Biochemist: Which surface does this nanobody cover on its target, a bacterial HypC/HybG/HupF family hydrogenase formation chaperone? Both chains are numbered sequentially, without an antibody scheme.

Target: MCLGIPGKVLEIREQDALPMGKVEFGGIAKEVCLAYVPEAQVGDYVLVHVGFAISRIDEEEAREIFSYIEQIGQLGELEDAEPPLPEADAASLEAAP

Starting nanobody: QVQLVESGGGSVQAGGSLRLSCAASGNVLDFIFVGWFRQAPGKEREGVAALFIDIDKAYYADSVKGRFTVSLDNAKNTVYLQMNSLKPEDTALYYCAALDRDSESTNPKLSDFEYWGQGTQVTVSA

Here is the predicted structure of the unmutated complex.
């Protein structure tokens, strides 16, 4: 399961030896460890999984992932908040395209 | 159950060197990272170095950068902290701590580290 939540790096600072980023997700900022993405700079987008940035992405990729997450949220309404998909089977939700 | 045991502490004059060891009872490769922390009397515990195991990447606090080096000896299941050019302000109880790959804790903050050792004392005299 590699689906991360895209966020924008607002600040980078050192805390207890670790490179920590303040990362914004739709208007809310959270602290994220950037150790796996040492190339990240302020202004970059990163995918975040459970408190760690796992990759750097560009703005276009971030928008595509947000759009996908939004679709999953709409599809969750079909079944009492059916768990977000493991990525994957195009057949499981009749998703276009 | 993983246990961490620190060793290698001692007394040294300023400018000297020590190497600390953090021996793990489990497989060290199962950790996301191993971190070194220290606490001087009357001060809060602070992180000084960390090694992210799967990417072999080390990070250091500014106060020790260039003087301390963290490394892994996989054959001995041990993480080392080489401390060079020691200063009196490096005097502290040194701990290693680790976050397991399977940990439910996903936050790299000090309070969320899953495994800790009991500490080894380093004393640097002027």
């Amino acid at each position: 399961m590699c689906l991360g939540i895209p966020g924008k790096v607002l600040e980078i600072r050192e805390q207890d030896a670790l490179p920590m980023g303040k990362v914004e997700f739709g208007g809310i900022a959270k602290e994220v460890c950037l150790a796996y993405v040492p190339e990240a700079q302020v202004g970059d987008y990163v995918l975040v999984h459970v408190g760690f940035a796992i990759s750097r992405i560009d703005e276009e990729e971030a928008r595509e992932i947000f759009s996908y997450i939004e679709q999953i949220g709409q599809l969750g309404e079909l079944e009492d908040a059916e768990p977000p998909l493991p990525e994957a089977d195009a057949a499981s939700l009749e998703a276009a395209p | 159950q993983v246990q961490l045991v620190e060793s290698g502490g001692g007394s040294v004059q300023a400018g000297g060197s020590l190497r600390l060891s953090c021996a793990a009872s489990g497989n060290v490769l199962d950790f996301i990272f191993v971190g070194w922390f220290r606490q001087a009397p009357g001060k809060e515990r602070e992180g000084v170095a960390a090694l992210f195991i799967d990417i072999d990447k080390a990070y250091y606090a500014d106060s020790v950068k260039g003087r301390f080096t963290v490394s892994l000896d996989n054959a001995k299941n041990t993480v080392y902290l080489q401390m060079n050019s020691l200063k009196p302000e490096d005097t502290a109880l040194y701990y290693c701590a680790a976050l397991d790959r399977d940990s439910e804790s996903t936050n790299p903050k000090l309070s969320d580290f899953e495994y800790w050792g009991q500490g080894t004392q380093v004393t640097v005299s002027a």

Structural biologist: It covers a patch of strands and loops, including target L18, P19, M20, C33, A35, Y36, V50 and F52, with acidic E14 and D16 alongside. All structures and binding effects here are model predictions, and experiments might disagree. Each mutant is compared with the parent, the best design up to that point.

Biochemist: What does F33R/F52L do, in the binder's CDR1 and CDR2?

Structural biologist: It ranks far lower. In the parent, binder F52 rests against target L18, A35, Y36 and F52, while binder F33 only grazes target F52. The mutant has no reliable pose. Losing a ring and bringing charge to a hydrophobic patch could both hurt.

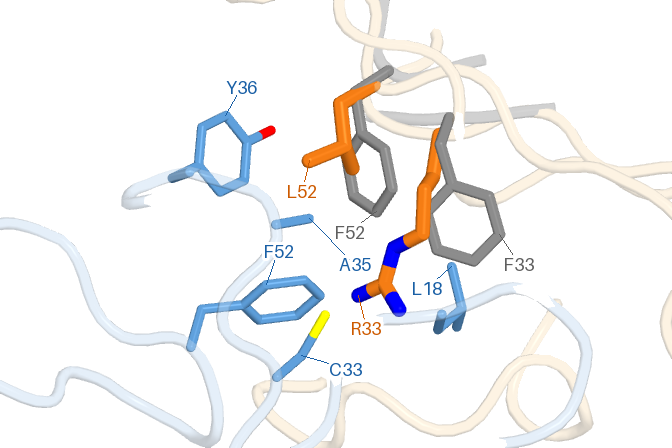
F33R/F52L on the parent's pose near target L18, A35, Y36 and F52, with old side chains gray, new ones orange and target residues blue. These views use one predicted model apiece and draw its polar contacts as dashes; the text follows the consensus of the predictions, so the two can differ.

Biochemist: And K57R, in CDR2?

Structural biologist: That swap is predicted to be neutral. Arginine lies against target P38, which lysine only brushed, but binder T106 loses its hydrogen bond to the backbone of target V50. The two effects may cancel.

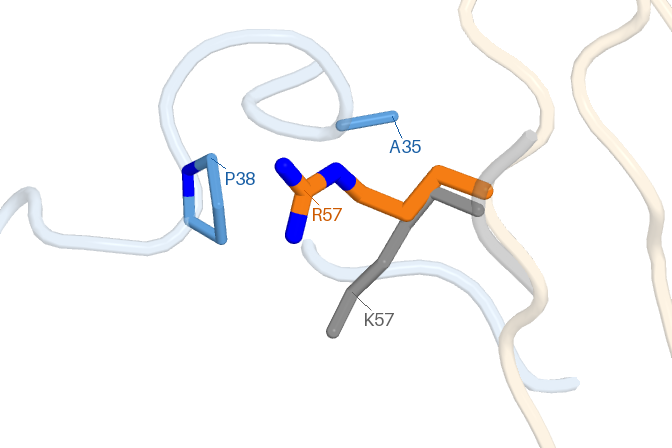
K57R beside target A35 and P38.

Biochemist: How about D54R/I55T, in the same loop?

Structural biologist: It is predicted to be strongly deleterious. Both original residues pack against target Y36, and D54 also hydrogen-bonds to it. No dependable pose remains. Reversing one charge and shrinking the hydrophobic neighbor plausibly spoils the fit around that tyrosine.

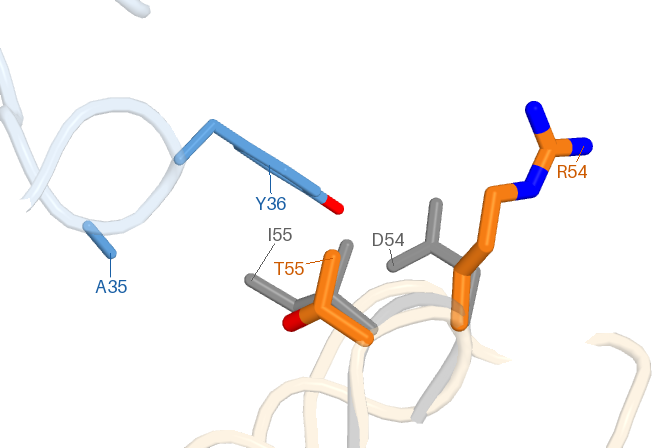
D54R/I55T on the parent's pose, with target A35 and Y36.

Biochemist: What about I55L alone?

Structural biologist: It ranks much lower, with no trustworthy pose. Leucine is as large and hydrophobic as isoleucine but branches farther from the backbone. I infer that packing on target Y36, or the loop's conformation, depends on isoleucine's shape.

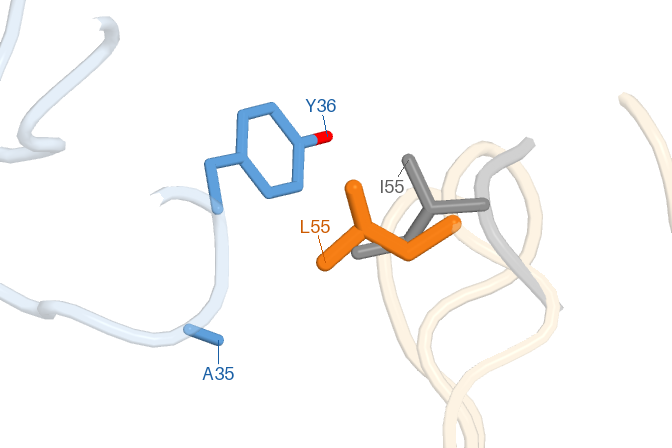
I55L near target A35 and Y36.

Biochemist: And D54H?

Structural biologist: It is computed to be very unfavorable, and the complex becomes uncertain. Histidine can form hydrogen bonds, but it is bulkier and lacks the negative charge, so it probably cannot reproduce aspartate's approach to target Y36.

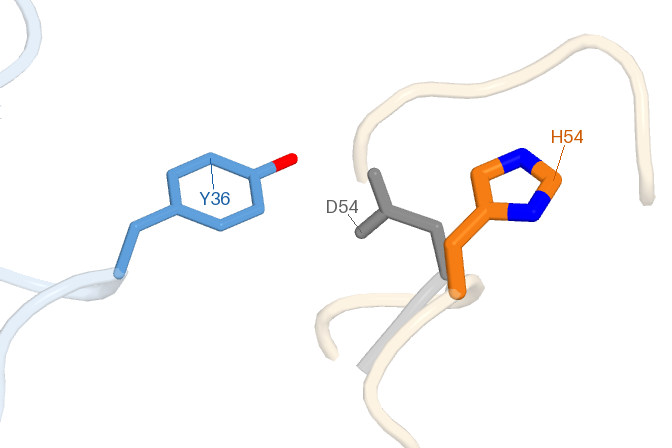
D54H on the parent's pose, beside target Y36.

Biochemist: How does I32V fare in CDR1?

Structural biologist: It ranks about level with the parent. Either side chain makes only glancing contact with target Y36, so removing one carbon seems to cost little.

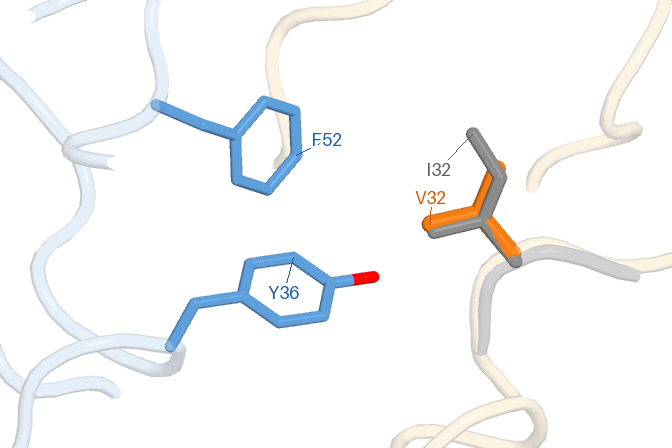
I32V with target Y36 and F52, the parent laid onto the mutant's pose.

Biochemist: What happens with F52M/Y59H, both in CDR2?

Structural biologist: The pair is predicted to weaken binding. Binder Y59 normally lies against target P19 and A35 and hydrogen-bonds to the A35 backbone. The mutant cannot be placed with confidence. Flexible methionine and the smaller, polar histidine may cover this nonpolar surface less well than the original rings.

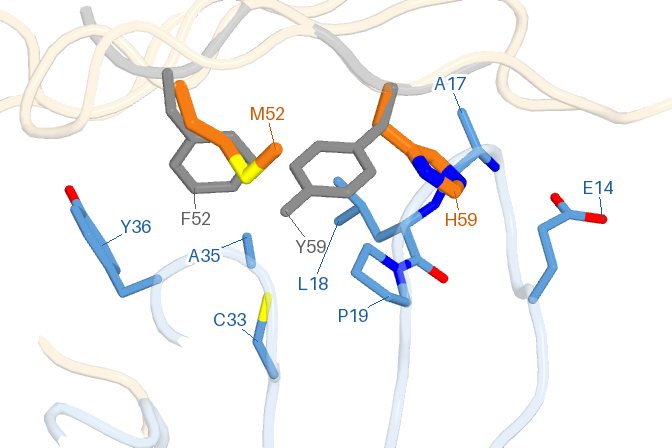
F52M/Y59H on the parent's pose, near target L18, P19, A35 and Y36.

Biochemist: And Y59F/L110M, spanning CDR2 and CDR3?

Structural biologist: Its predicted effect is neutral. Phenylalanine gives up the hydrogen bond but keeps the packing on target P19 and A35, and neither residue at binder position 110 holds a consistent contact. That suggests the ring at 59 matters more than its hydroxyl.

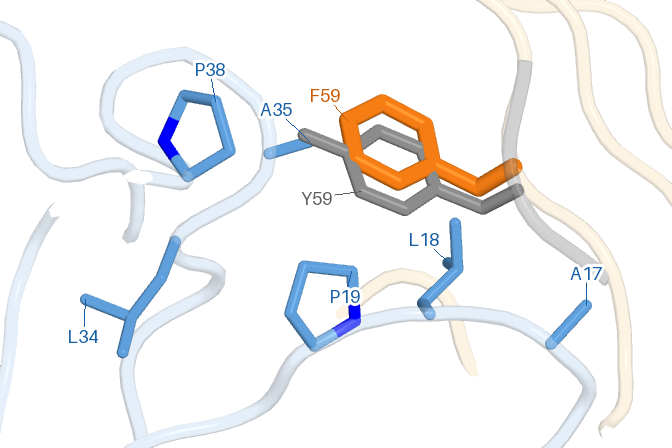
Y59F near target P19, A35 and P38.

Biochemist: What of Y59W/T106F, in those same loops?

Structural biologist: It ranks far below the parent, without a reliable pose. Binder T106 had packed against target V50 and hydrogen-bonded to its backbone, while Y59 covered target P19 and A35. Both replacements are larger, so either might crowd the interface.

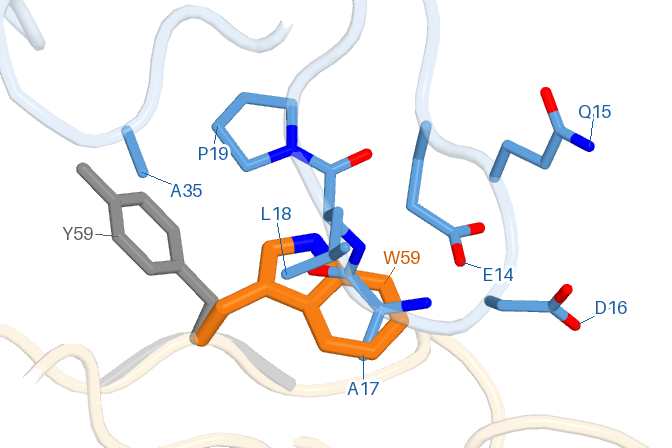
Y59W on the parent's pose, near target A17, L18, P19 and A35.

Biochemist: And F52S by itself?

Structural biologist: It is predicted to weaken binding greatly, and no convincing pose emerges. Small, polar serine presumably leaves a gap where the binder's ring met target L18, A35, Y36 and F52.

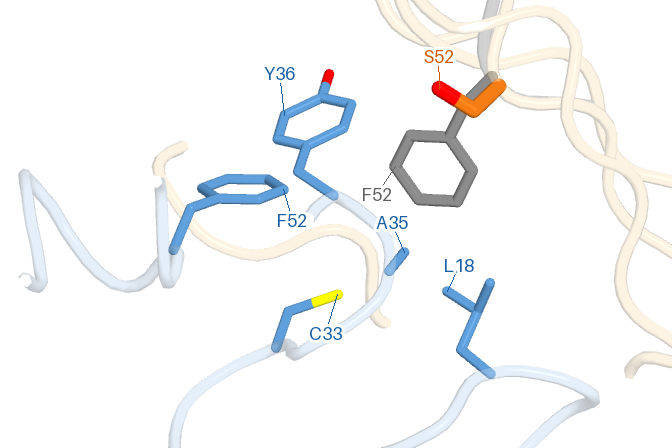
F52S facing target L18, C33, A35, Y36 and F52.

Biochemist: What does K109S/F113Y do in CDR3?

Structural biologist: It is predicted to be beneficial and becomes the parent. Neither old residue had a stable contact. Serine has none in this prediction either, tyrosine just grazes target L18, and binder T106 loses its hydrogen bond to target V50. These contacts don't explain the gain, and neither swap can be credited alone.

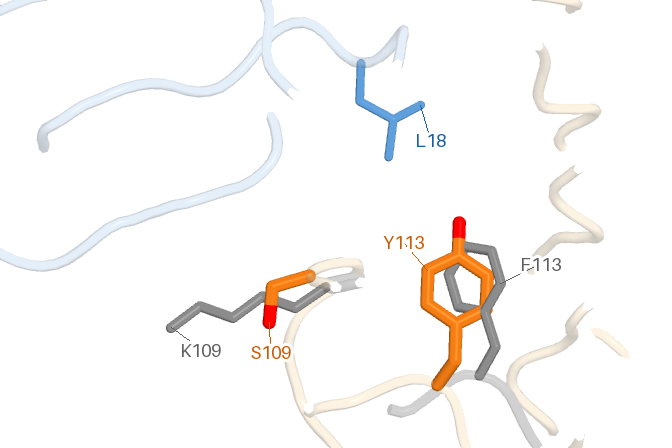
K109S/F113Y with target L18.

Biochemist: On that parent, how does F52W/Y59I fare?

Structural biologist: It is computed to be highly unfavorable, with no dependable pose. Tryptophan may be too large for the binder's seat between target L18 and Y36, while isoleucine offers no flat ring to target P19 and A35. Their effects can't be separated.

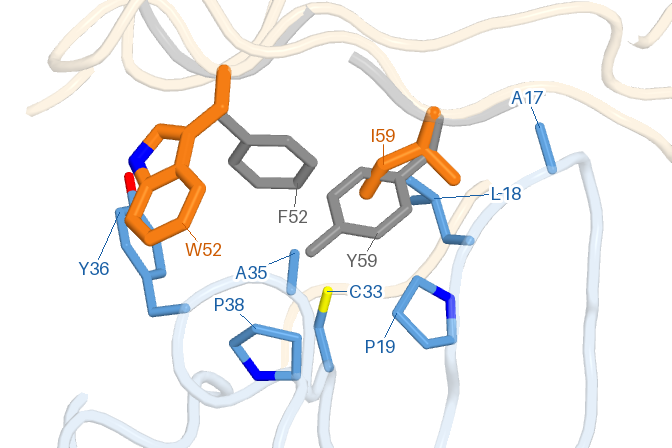
F52W/Y59I on the parent's pose, near target L18, P19, A35 and Y36.

Biochemist: And I55R/Y59N?

Structural biologist: It ranks much lower, and its placement is uncertain. The binder trades the isoleucine against target Y36 for a charged residue, and the ring over target P19 and A35 for a small amide. Both nonpolar contacts probably suffer.

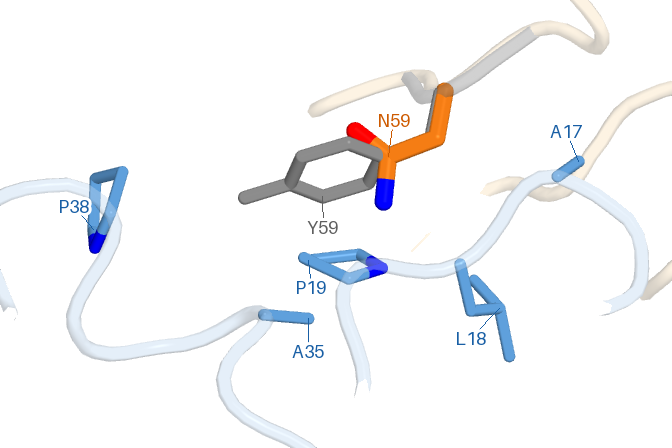
Y59N on the parent's pose, near target P19, A35 and P38.

Biochemist: What about T106F alone?

Structural biologist: It is predicted to strengthen binding and is carried forward. Threonine packed on target V50, whereas phenylalanine meets target F52, a plausible gain from pairing aromatic rings. In this parent, threonine had no hydrogen bond left to lose. The result points toward Y59W as the trouble in Y59W/T106F, though the parents differ.

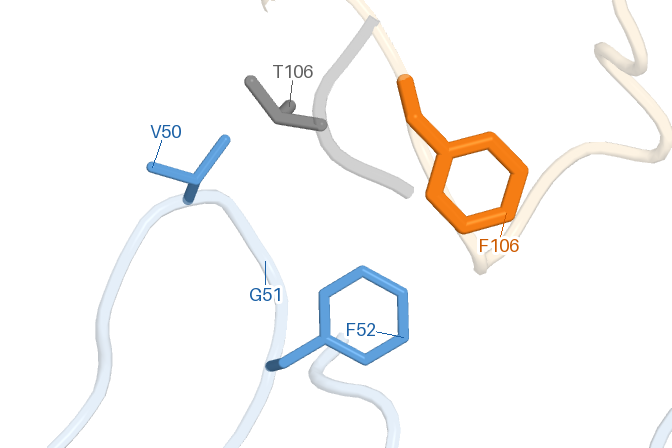
T106F beside target V50, G51 and F52.

Biochemist: And F33M, back in CDR1?

Structural biologist: Its rank is essentially unchanged, so the parent stays. Methionine makes fuller contact with target F52 than phenylalanine did, binder I32 settles against target Y36, and binder P108 reaches target V32. Added contacts evidently don't guarantee a higher rank.

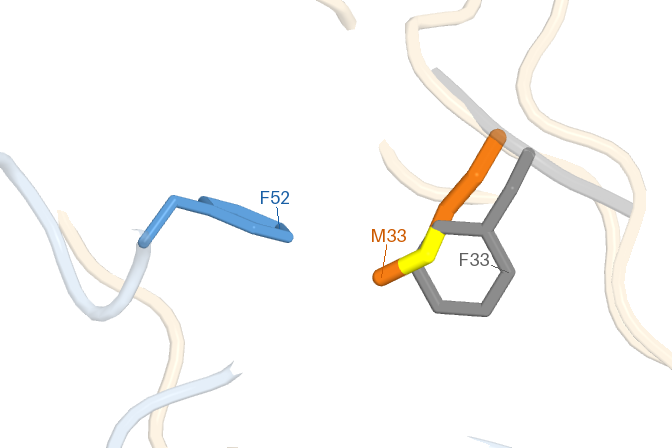
F33M next to target F52.

Biochemist: How does I32R/F33I come out?

Structural biologist: It is computed to be favorable and replaces the parent. Binder I32 had packed on target F52. Arginine keeps that contact and also packs against and hydrogen-bonds to target Y36, while isoleucine at 33 only skims target F52, as phenylalanine did. Elsewhere, binder K57 gains packing on target P38, binder P108 on target F52, and binder D62 gains a backbone hydrogen bond with target E14. Arginine's long chain and polar tip could suit these aromatic residues, but the swaps came together, so that credit is tentative.

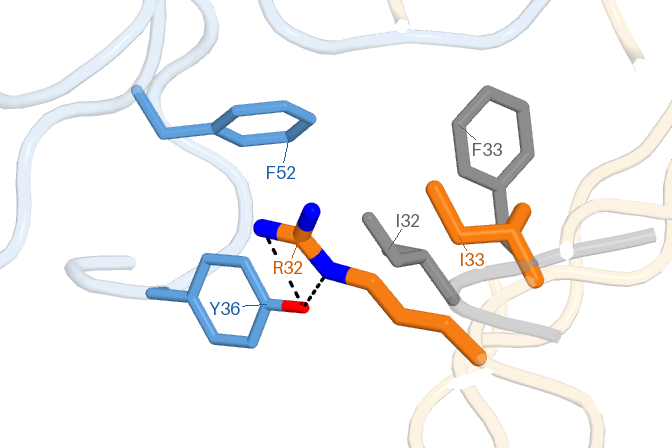
I32R/F33I with target Y36 and F52.

Biochemist: Which design is best overall?

Structural biologist: The one carrying I32R/F33I/T106F/K109S/F113Y. It ranks far above the start, and its interface is predicted with confidence.

Final nanobody: QVQLVESGGGSVQAGGSLRLSCAASGNVLDFRIVGWFRQAPGKEREGVAALFIDIDKAYYADSVKGRFTVSLDNAKNTVYLQMNSLKPEDTALYYCAALDRDSESFNPSLSDYEYWGQGTQVTVSA

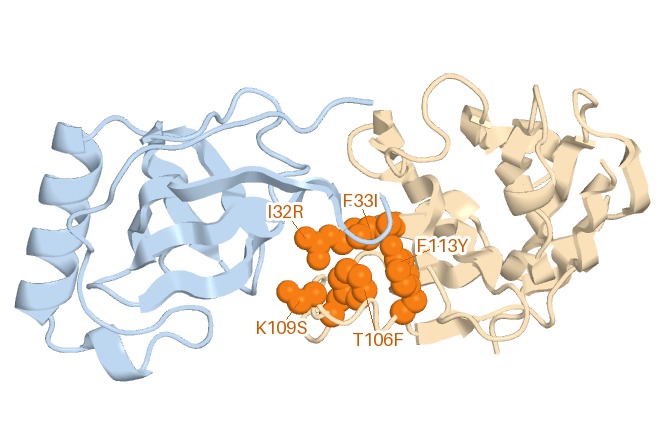
The final complex, with the target pale blue, the binder pale orange and side chains that differ from the start as orange spheres.

Biochemist: So what does this target want from a binder?

Structural biologist: The predictions favor a closely fitted CDR2. That means phenylalanine at binder 52 against target L18, A35, Y36 and F52, aspartate at 54 and isoleucine at 55 against target Y36, and tyrosine or probably phenylalanine at 59 over target P19 and A35.

Around that core, they favor phenylalanine at binder 106 against target F52 and, as pairs, R32 with I33 and S109 with Y113. In the final model, binder P108 covers target M20, C33 and F52, while binder G47, S109 and S111 hydrogen-bond to the target's Q15–D16 stretch, though none of these roles is tested alone.

Conservative swaps at binder 57 and 110 appear tolerated. The predictions argue against serine at 52, histidine at 54 and even leucine at 55. Combinations that shrink or enlarge the rings at 52 or 59 also rank lower, so shape seems to matter here as much as hydrophobicity.